Reading a Binder Interface Swap by Swap: A Minibinder Against a Bacterial Reductase

The target is NADPH-dependent 7-cyano-7-deazaguanine reductase, an enzyme of queuosine biosynthesis; the chain used here may be only one domain of it.

Target sequence: MNKEIIEVFDNTYPDRDYTIEIINPEFTSVCPKTGLPDFGTITVNYVPDKSCIELKSLKYYFLEFRNAGIFYENITNRILDDLVEACQPRRMTVKTEWNARGGITETVTVSYSKSKE

The binder is a 94-residue helical minibinder, and every swap below is made in it, never in the target.

Starting design: QSEIERDLERLVRRFNRIVNDGKSGKISHIEATQKAAALILDYAKKHGFDSLARFAKNSFKQMAKLSEKELGELFEERMEGLLRIAKIDYKMHQ

This is the structural model for those sequences.
């Protein structure tokens, strides 16, 4: 995945904390075990510091996973790392919801907080 | 631009007909899946949607490894997903 695709723009309200929630219900990747397409919903919830994520670039970034055979756990952690690197938020949570196979569903949630040193 | 839109509209109609034929048993789930993937691949190749073309090739290859029963269990959800994926490249091209 090419994380340089991700663009940001200035946060013009840096003096208050506010939450941005981005939901992509059209996420697709390839199951690394079967090679079949999987569908998921990605929710990004973050408090911006200096930068906000530009949504069109983010859609292209998510599209880069379309042909990637990566487990949802690794997808979720990579997306968090890439988005944190791009916009350096005060806090961020990335949640992915994996469609059921055989009656089992999976949700992966990972979080970052800048001030927890 | 209008050619891509006309081709997408044609793809959607033919895709839905194939799905209905698979649901009714007029064709097998394997045959329906093969025909659907071919439609998407042809559309992707014609318009230079390389990521979609790779997706269609991979989907066809992997689905060909499944039994009729296994495909039947996933058929409706899989077909809806394939069509939804195919529409993404048109949206991005606008």
């Amino acid at each position: 995945m090419n994380k340089e695709i991700i663009e940001v723009f200035d946060n013009t309200y840096p003096d208050r904390d506010y939450t941005i929630e981005i939901i992509n219900p059209e996420f697709t990747s390839v199951c690394p075990k079967t090679g079949l397409p999987d569908f998921g919903t990605i929710t990004v919830n973050y408090v911006p510091d200096k930068s906000c994520i530009e949504l069109k670039s983010l859609k292209y970034y998510f599209l880069e996973f379309r042909n990637a055979g990566i487990f949802y756990e690794n997808i979720t952690n990579r997306i968090l790392d890439d988005l944190v690197e791009a916009c350096q938020p005060r806090r961020m949570t990335v949640k992915t919801e994996w469609n059921a196979r055989g009656g089992i569903t999976e949700t992966v949630t990972v979080s970052y907080s800048k001030s927890k040193e | 631009q209008s050619e891509i839109e006309r081709d997408l509209e044609r793809l959607v109609r033919r895709f839905n007909r194939i799905v209905n034929d698979g649901k009714s048993g007029k064709i097998s789930h394997i045959e329906a899946t093969q025909k659907a993937a071919a439609l998407i691949l042809d559309y992707a190749k014609k318009h230079g949607f390389d990521s979609l073309a790779r997706f269609a090739k991979n989907s066809f290859k992997q689905m060909a490894k499944l039994s009729e029963k296994e495909l039947g269990e996933l058929f409706e959800e899989r077909m809806e997903g394939l069509l939804r994926i195919a529409k993404i490249d048109y949206k991005m091209h606008q």

No laboratory measurements went into this account: the structures are computed models, and every statement about binding is a computational prediction.

The starting design lays two of its helices, the third and the fourth, against the target. On helix 3, Ser51 hydrogen-bonds to the target's Asn67 through both backbone and side chain, Phe55 packs on the target's Pro37 and Arg66, Asn58 hydrogen-bonds to the backbone of Gly35, and Gln62 rests on Gly35 and Leu36. On helix 4, Arg84 packs on Phe39, Ile85 on Thr28 and Phe39, and Met92 on Lys59 and Tyr60. Two salt bridges join in: binder Asp89 with target Arg66, and binder Lys91 with target Glu26. One awkward spot is binder Arg78, whose positive charge lies close to that of target Arg101.

Trial 1. Problem: Arg54 sits on helix 3, between Ser51 and Phe55. The swap R54A trims its long, charged side chain to a single methyl group. What does that do?

Solution: The swap is predicted to be harmless, with binding about the same, so the running best stays as it was. Arg54 only grazes the target's Asn67, and Ala54 does no more. The backbone hydrogen bond from neighboring Phe55 to Asn67 disappears. A likely reason for the small effect is that Arg54 has little contact to lose in this pose.

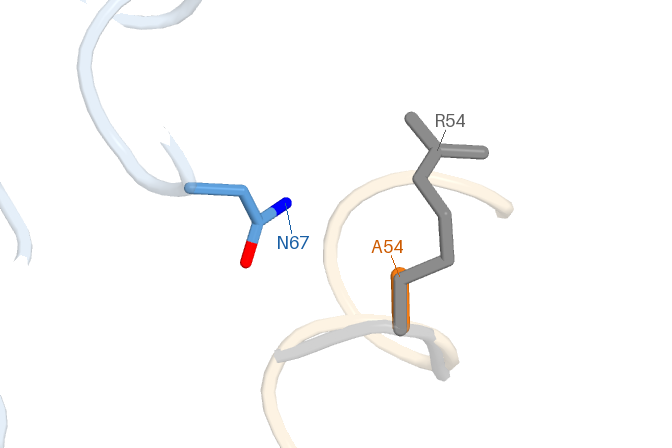
Close-up of R54A, with the old side chain in gray, the new one in orange and the target's Asn67 in blue. Here and below, any dashes link polar atoms that lie close in one sampled model; the text counts only contacts that most of the models share.

Trial 2. Problem: Two swaps arrive together, S51P + I88V. The first replaces a small polar residue on helix 3 with rigid proline; the second shaves one carbon from a greasy residue on helix 4. Do they help?

Solution: Predicted binding is weaker, and the pair is dropped. Ser51 had bonded to the target's Asn67 through backbone and side chain, while Ile88 lightly touched Glu26, Leu63 and Arg66. The model cannot settle the variant against the target, so its new contacts are unknown. Proline has no hydroxyl to replace serine's, which may matter, but the trial cannot separate the two swaps.

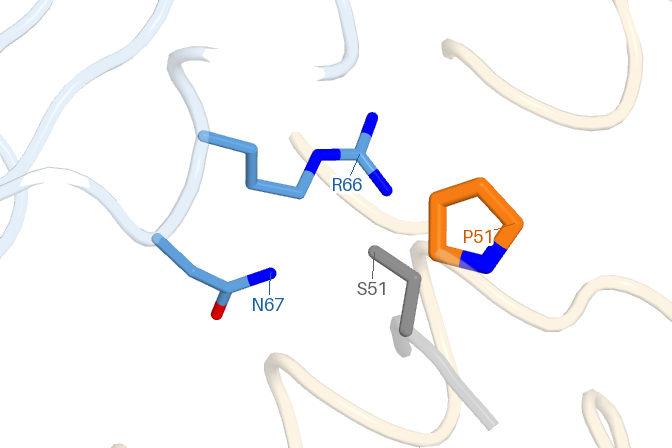
Close-up of S51P, with the target's Arg66 and Asn67 drawn.

Trial 3. Problem: His93 lies next to last in the chain, at the end of helix 4. The swap H93F exchanges its polar ring for a greasy one. What follows?

Solution: This swap is predicted to boost binding, and the design carrying Phe93 becomes the running best. His93 had no steady contact with the target; Phe93 lightly meets Tyr60. The whole pose also shifts. Binder Glu77 gains a salt bridge with target Arg101, while Ser51's side-chain bond to Asn67, Gln62's packing on Gly35 and Ile85's packing on Thr28 are lost. A greasy aromatic ring probably suits the area around Tyr60 better, though the shift blurs the cause.

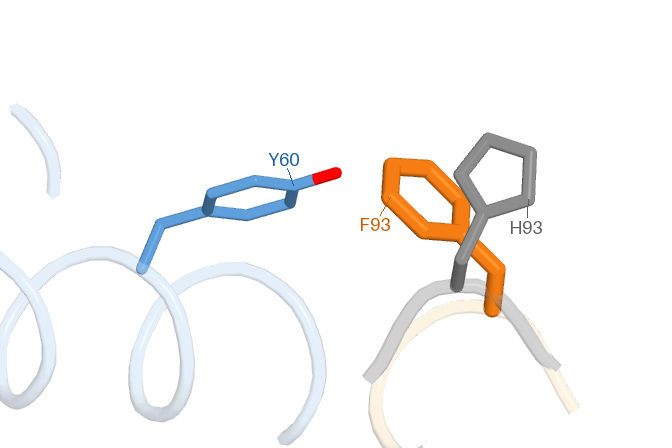
Close-up of H93F, with the old binder laid onto the new pose and the target's Tyr60 drawn.

Trial 4. Problem: Arg84 is in the middle of helix 4. The swap R84W gives up its positive charge for the largest aromatic side chain. Is the trade worthwhile?

Solution: It is predicted to be very harmful, and the running best is kept. There, Arg84 forms a salt bridge with the target's Glu26 and also packs on Phe39. With Trp84 the model finds no dependable placement. Tryptophan could in principle stack on Phe39, but it has no charge to pair with Glu26, which is a plausible reason for the drop.

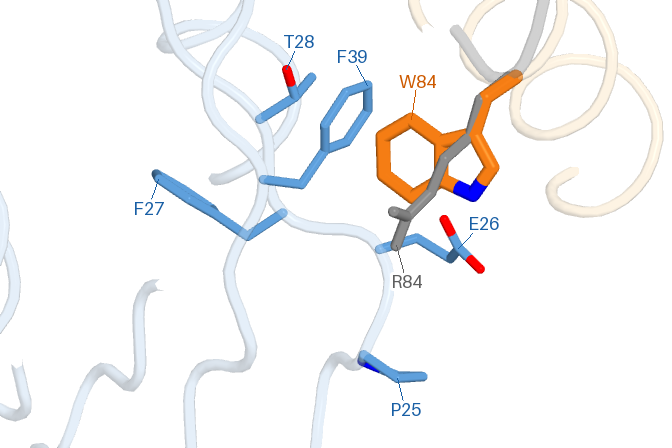
Close-up of R84W, with the variant laid onto the earlier design's pose and the target's Pro25, Glu26, Phe27, Thr28 and Phe39 drawn.

Trial 5. Problem: Asp89 is one turn further along helix 4. The swap D89E keeps the negative charge and lengthens the side chain by one carbon. Does so small a change matter?

Solution: It is predicted to diminish binding severely, so Asp89 remains. Asp89 holds a salt bridge with the target's Arg66, and the Glu89 variant gets no trustworthy pose. Since the charge is unchanged, the extra length is the likely trouble: the fit here seems tight.

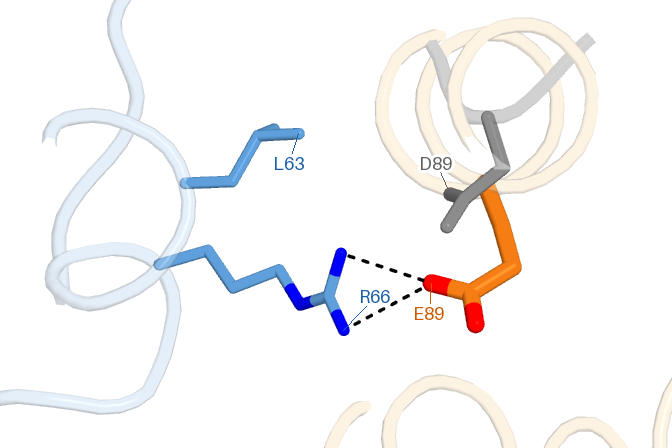
Close-up of D89E, with the target's Leu63 and Arg66 drawn.

Trial 6. Problem: Back at position 84, the swap R84F tries a smaller aromatic ring than tryptophan. Does the size make a difference?

Solution: The complex is again predicted to be strongly destabilized, and Arg84 stays. The salt bridge with target Glu26 and the packing on Phe39 give way to a model without a reliable arrangement. Phenylalanine, like tryptophan, is uncharged, which fits the idea that Glu26 needs a positive partner.

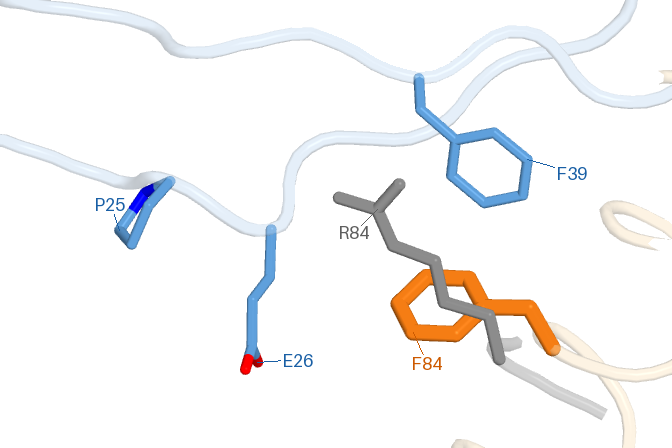
Close-up of R84F, with the target's Pro25, Glu26 and Phe39 drawn.

Trial 7. Problem: Met92 neighbors Phe93 near the end of helix 4. The swap M92F replaces a flexible greasy chain with a flat aromatic ring. How does the complex respond?

Solution: Predicted binding is stronger, and M92F joins the running best. Met92 packed on the target's Leu63 alone. Phe92 covers Asn24, Lys59 and Leu63, and its backbone hydrogen-bonds to Lys59. Elsewhere, Ser51 bonds to Arg66, Leu52 packs on Arg66, and Ile85 regains Thr28. The broader ring probably covers more of the surface.

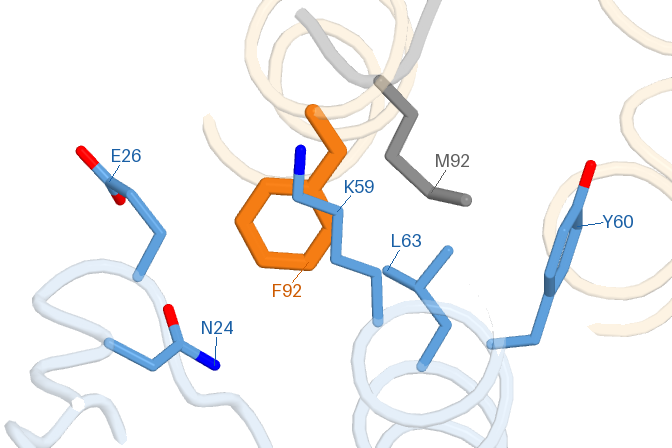
Close-up of M92F, with the target's Asn24, Glu26, Lys59, Tyr60 and Leu63 drawn.

Trial 8. Problem: The pair S51P + R84N puts proline on helix 3 again and, on helix 4, replaces a long charged chain with a short neutral polar one. What is the result?

Solution: The pair is predicted to weaken binding, and it is not carried forward. Pro51 packs on the target's Leu63 and keeps the backbone bond to Asn67, but Ser51's side-chain bond to Arg66 is gone. Asn84 merely brushes Phe39 and loses the salt bridge with Glu26. Phe55 gains packing on Val30 and Pro37, and Arg54 on Asn67, yet Arg54 loses its salt bridge with Glu64 and Asn58 its bond to Asn67. The lost charge pairs may outweigh the new packing; the shares of the two swaps stay unknown.

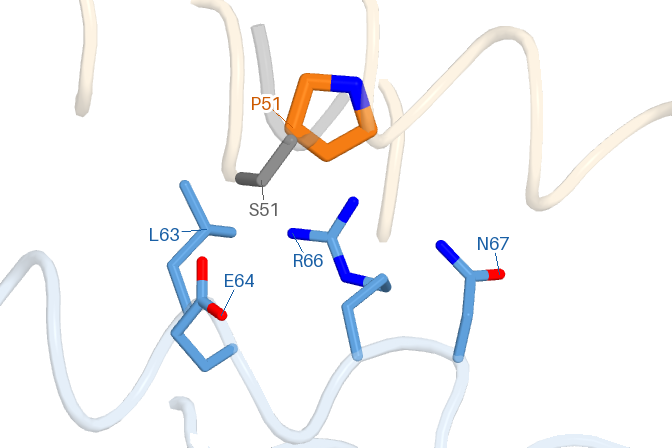
Close-up of S51P, with the target's Leu63, Glu64, Arg66 and Asn67 drawn.

Trial 9. Problem: Three swaps come at once, R54K + N58L + I85E. One keeps a positive charge, one turns a polar residue greasy, and one turns a greasy residue negative. What do they do together?

Solution: Together they are predicted to be very harmful, and the running best is unchanged. It had Arg54 paired with the target's Glu64, Asn58 bonded to Asn67, and Ile85 packed on Thr28, Pro37 and Phe39. None of these can be traced in the variant, which lacks a convincing pose. A charged Glu85 facing Pro37 and Phe39 is a likely burden, but nothing here isolates it.

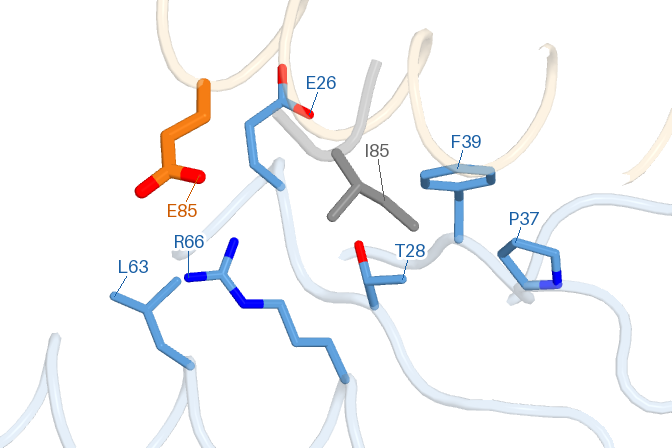
Close-up of I85E, with the variant laid onto the earlier design's pose and the target's Glu26, Thr28, Pro37, Phe39, Leu63 and Arg66 drawn.

Trial 10. Problem: The swap R84I offers position 84 a greasy side chain that is branched rather than aromatic. Can it replace arginine?

Solution: The prediction is a large loss of binding, and Arg84 is retained. As before, the salt bridge with target Glu26 and the packing on Phe39 are replaced by a model with no clear placement. Isoleucine is greasy but uncharged, so the missing charge again offers a consistent explanation.

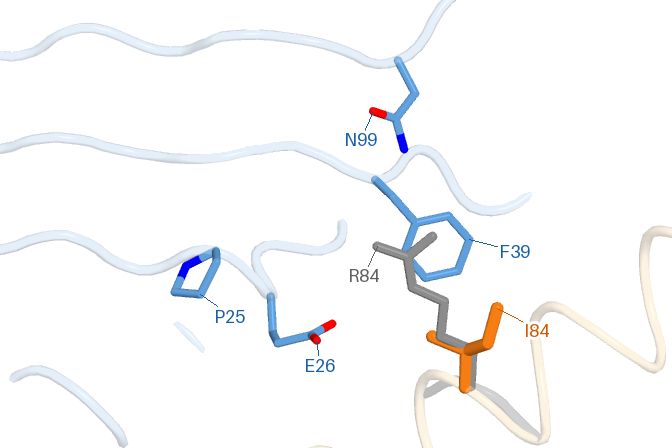
Close-up of R84I, with the variant laid onto the earlier design's pose and the target's Pro25, Glu26, Phe39 and Asn99 drawn.

Trial 11. Problem: The trio F55Y + L74I + R78Y adds a hydroxyl to a ring on helix 3, reshapes a greasy residue on helix 4, and turns a positive residue on helix 4 into a neutral aromatic one. Does it pay off?

Solution: The trio is predicted to be helpful, and all three swaps enter the running best. Tyr55 keeps the backbone bond to the target's Asn67 and now packs on Arg66. Ile74 packs on Leu36, which Leu74 only skimmed, and Tyr78 rests on Leu36 as Arg78 did. Ser51 and Leu52 lose their contacts with Arg66. Removing Arg78's charge may ease repulsion from target Arg101, but credit cannot be divided among the three.

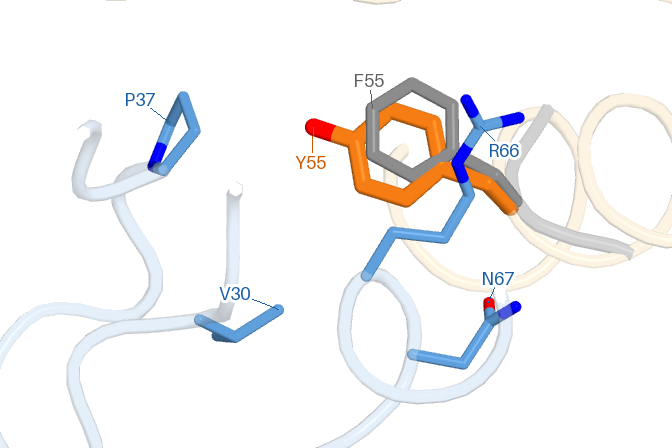
Close-up of F55Y, with the target's Val30, Pro37, Arg66 and Asn67 drawn.

Trial 12. Problem: The swap S51I tests position 51 on its own, replacing a small polar residue with a bulky greasy one. What happens?

Solution: The complex is predicted to be greatly destabilized, so Ser51 stays. Ile51 does gain contacts: it packs on the target's Leu63 and Arg66, and its backbone bonds to Asn67. In exchange, Ser51's side-chain bond to the backbone of Leu63 is lost, as are Arg84's salt bridge with Glu26 and Phe92's packing on Asn24. Isoleucine cannot replace the hydroxyl, which probably contributes.

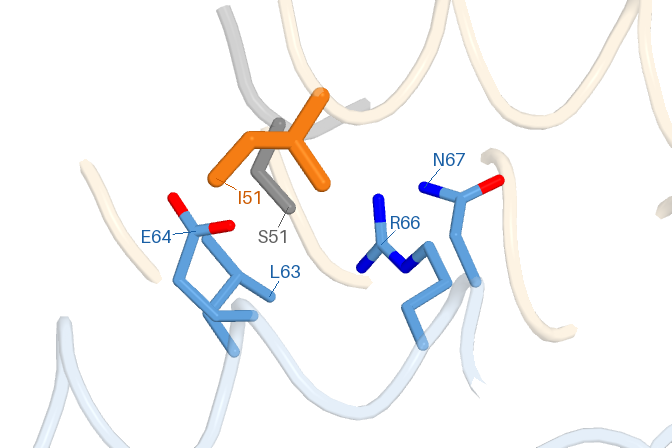
Close-up of S51I, with the target's Leu63, Glu64, Arg66 and Asn67 drawn.

Trial 13. Problem: The swap F93W enlarges the ring at the end of helix 4. Is a bigger aromatic better?

Solution: Predicted binding is weaker, and Phe93 is kept. Trp93 packs on the same target residues as Phe93 did, namely Lys59, Tyr60 and Leu63. The losses lie elsewhere: Ser51's bond to the backbone of Leu63 and Phe92's packing on Asn24. Tryptophan's extra bulk may disturb these neighbors, though its own contacts do not show why.

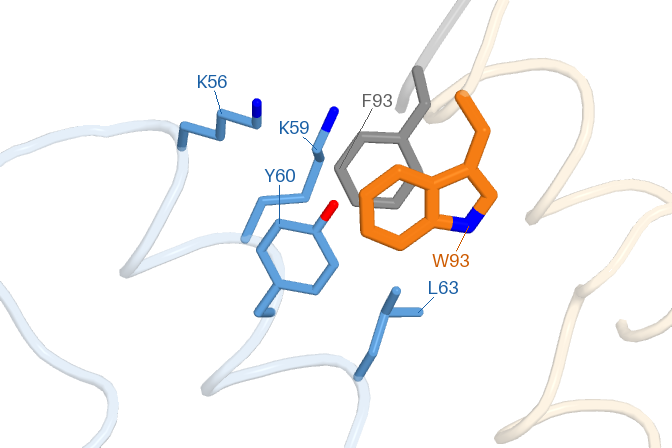
Close-up of F93W, with the target's Lys56, Lys59, Tyr60 and Leu63 drawn.

Trial 14. Problem: The trio Y55E + M63Y + G81M puts a negative charge and a polar ring on helix 3, and a long greasy chain in place of glycine on helix 4. How does it fare?

Solution: It is predicted to diminish binding drastically, and none of it is carried forward. Tyr55 had packed on the target's Arg66 and bonded to Asn67; Met63 skimmed Gly35, and Gly81 skimmed Pro37 and Phe39. The variant has no pose worth trusting. The contacts do not say which swap is to blame, particularly as Glu55 would carry the charge opposite to Arg66.

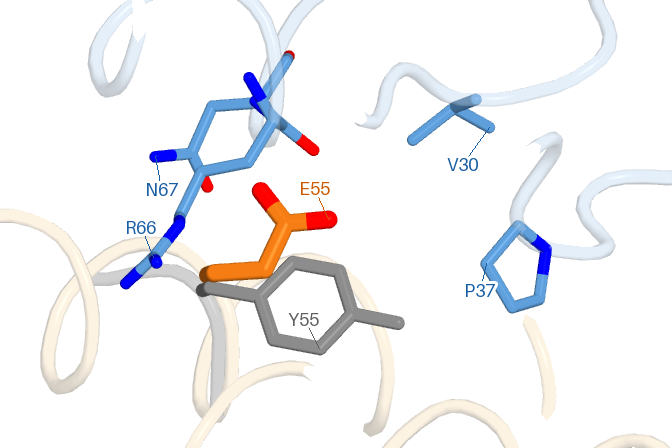
Close-up of Y55E, with the variant laid onto the earlier design's pose and the target's Val30, Pro37, Arg66 and Asn67 drawn.

Trial 15. Problem: The swap F93L keeps position 93 greasy but removes the ring. Is greasiness enough?

Solution: Apparently not: the swap is predicted to weaken binding, and Phe93 holds its place. Phe93 packed on the target's Lys59, Tyr60 and Leu63, whereas Leu93 has no lasting contact. Phe92 also loses Asn24, though Ser51 gains a bond to Arg66. The smaller, ringless side chain probably covers too little here.

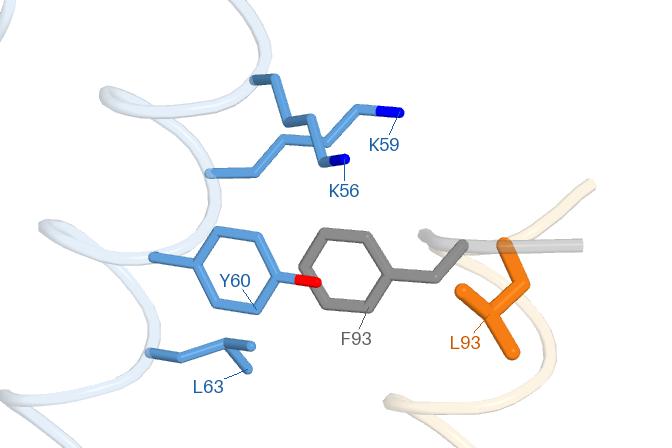
Close-up of F93L, with the target's Lys56, Lys59, Tyr60 and Leu63 drawn.

Trial 16. Problem: The pair Y55W + D89K enlarges the ring on helix 3 and reverses a charge on helix 4. What is the effect?

Solution: The effect is predicted to be severely harmful, and the running best stands. Tyr55's contacts with the target's Arg66 and Asn67, and Asp89's salt bridge with Arg66, vanish into an uncertain model. Lys89 would set positive charge against positive Arg66, a likely cause, but Trp55 changes at the same time.

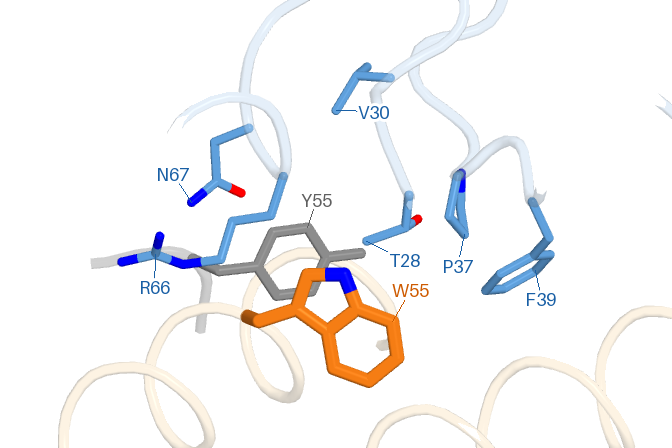
Close-up of Y55W, with the target's Thr28, Val30, Pro37, Phe39, Arg66 and Asn67 drawn.

Trial 17. Problem: The pair I40V + M63F trims a greasy residue on helix 2 and places an aromatic ring near the end of helix 3. Does the interface gain?

Solution: Predicted binding is stronger, and both swaps are carried forward. Position 40 has no steady target contact before or after. Met63 barely met Gly35, while Phe63 packs on Gly35 and Leu36. Gln62 now packs on Gly35 and bonds to its backbone, and Ile85 packs on Arg66; Ser51's bond to the backbone of Leu63 and Tyr78's packing on Leu36 are lost. The new ring probably helps by covering greasy Leu36, though I40V was not tested apart.

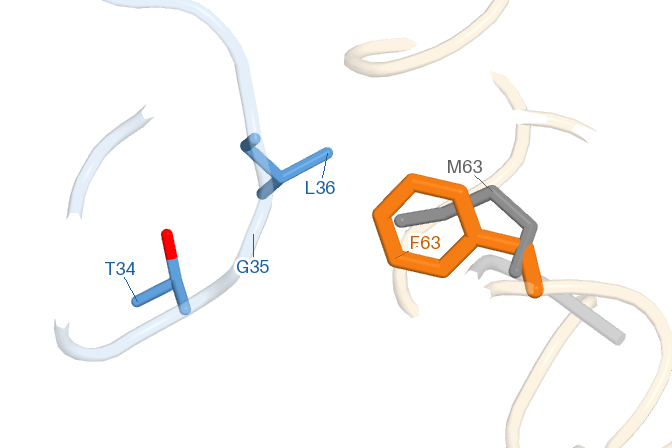
Close-up of M63F, with the target's Thr34, Gly35 and Leu36 drawn.

Trial 18. Problem: The swap D89Y replaces the negative charge at position 89 with a large aromatic ring. Can packing stand in for charge?

Solution: Predicted binding is weaker, so Asp89 stays. Tyr89 packs on the target's Leu63 and Arg66 but gives up the salt bridge with Arg66. Tyr55 gains Val30 and the backbone of Gly35, and Gln62 moves its bond from the backbone of Gly35 to that of Thr34. Meanwhile Arg54 loses Glu64 and Asn58 loses Asn67. The lost charge pairing probably costs more than the added packing returns.

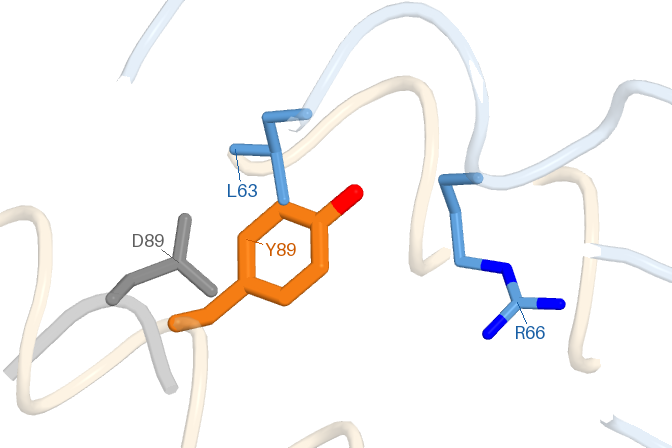
Close-up of D89Y, with the target's Leu63 and Arg66 drawn.

The overall best is therefore the design from Trial 17, which carries I40V + F55Y + M63F + L74I + R78Y + M92F + H93F. Its binding is predicted to be much stronger than the starting design's, and its modelled interface is confident.

Final design: QSEIERDLERLVRRFNRIVNDGKSGKISHIEATQKAAALVLDYAKKHGFDSLARYAKNSFKQFAKLSEKELGEIFEEYMEGLLRIAKIDYKFFQ

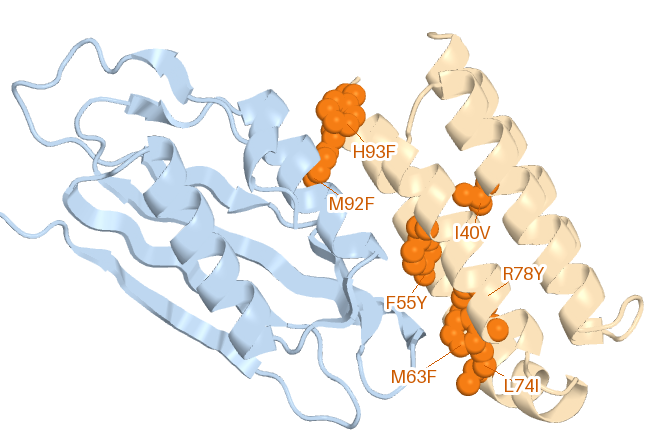
The whole final complex, with the target in pale blue, the binder in pale orange and the side chains that differ from the start as orange spheres.

What does this target want from a binder? The predictions favor charges placed opposite its own. Position 84 needs arginine, to pair with Glu26 while packing on Phe39; tryptophan, phenylalanine and isoleucine all fare far worse. Position 89 needs aspartate for Arg66; a longer acid or an aromatic ring is predicted to cost binding. In the final model, Arg54 with Glu64, Glu77 with Arg101 and Lys91 with Glu26 add further pairs.

Around Lys59, Tyr60 and Leu63, the predictions favor phenylalanine at both 92 and 93; at 93, tryptophan and leucine are weaker. Phe63 and Ile74 cover Leu36, and Tyr55 packs on Arg66, but these arrived in groups, so their separate worth is uncertain. Position 51 is best left as small, polar serine: isoleucine is predicted to be very harmful, and proline appears only in losing pairs. Ile85 packs on Thr28, Pro37, Phe39 and Arg66, so a greasy residue looks sensible there, though its one replacement came with other swaps.

What to avoid, on these predictions, is trading a working charge pair for greasy bulk, or assuming that a new contact repays the ones it displaces.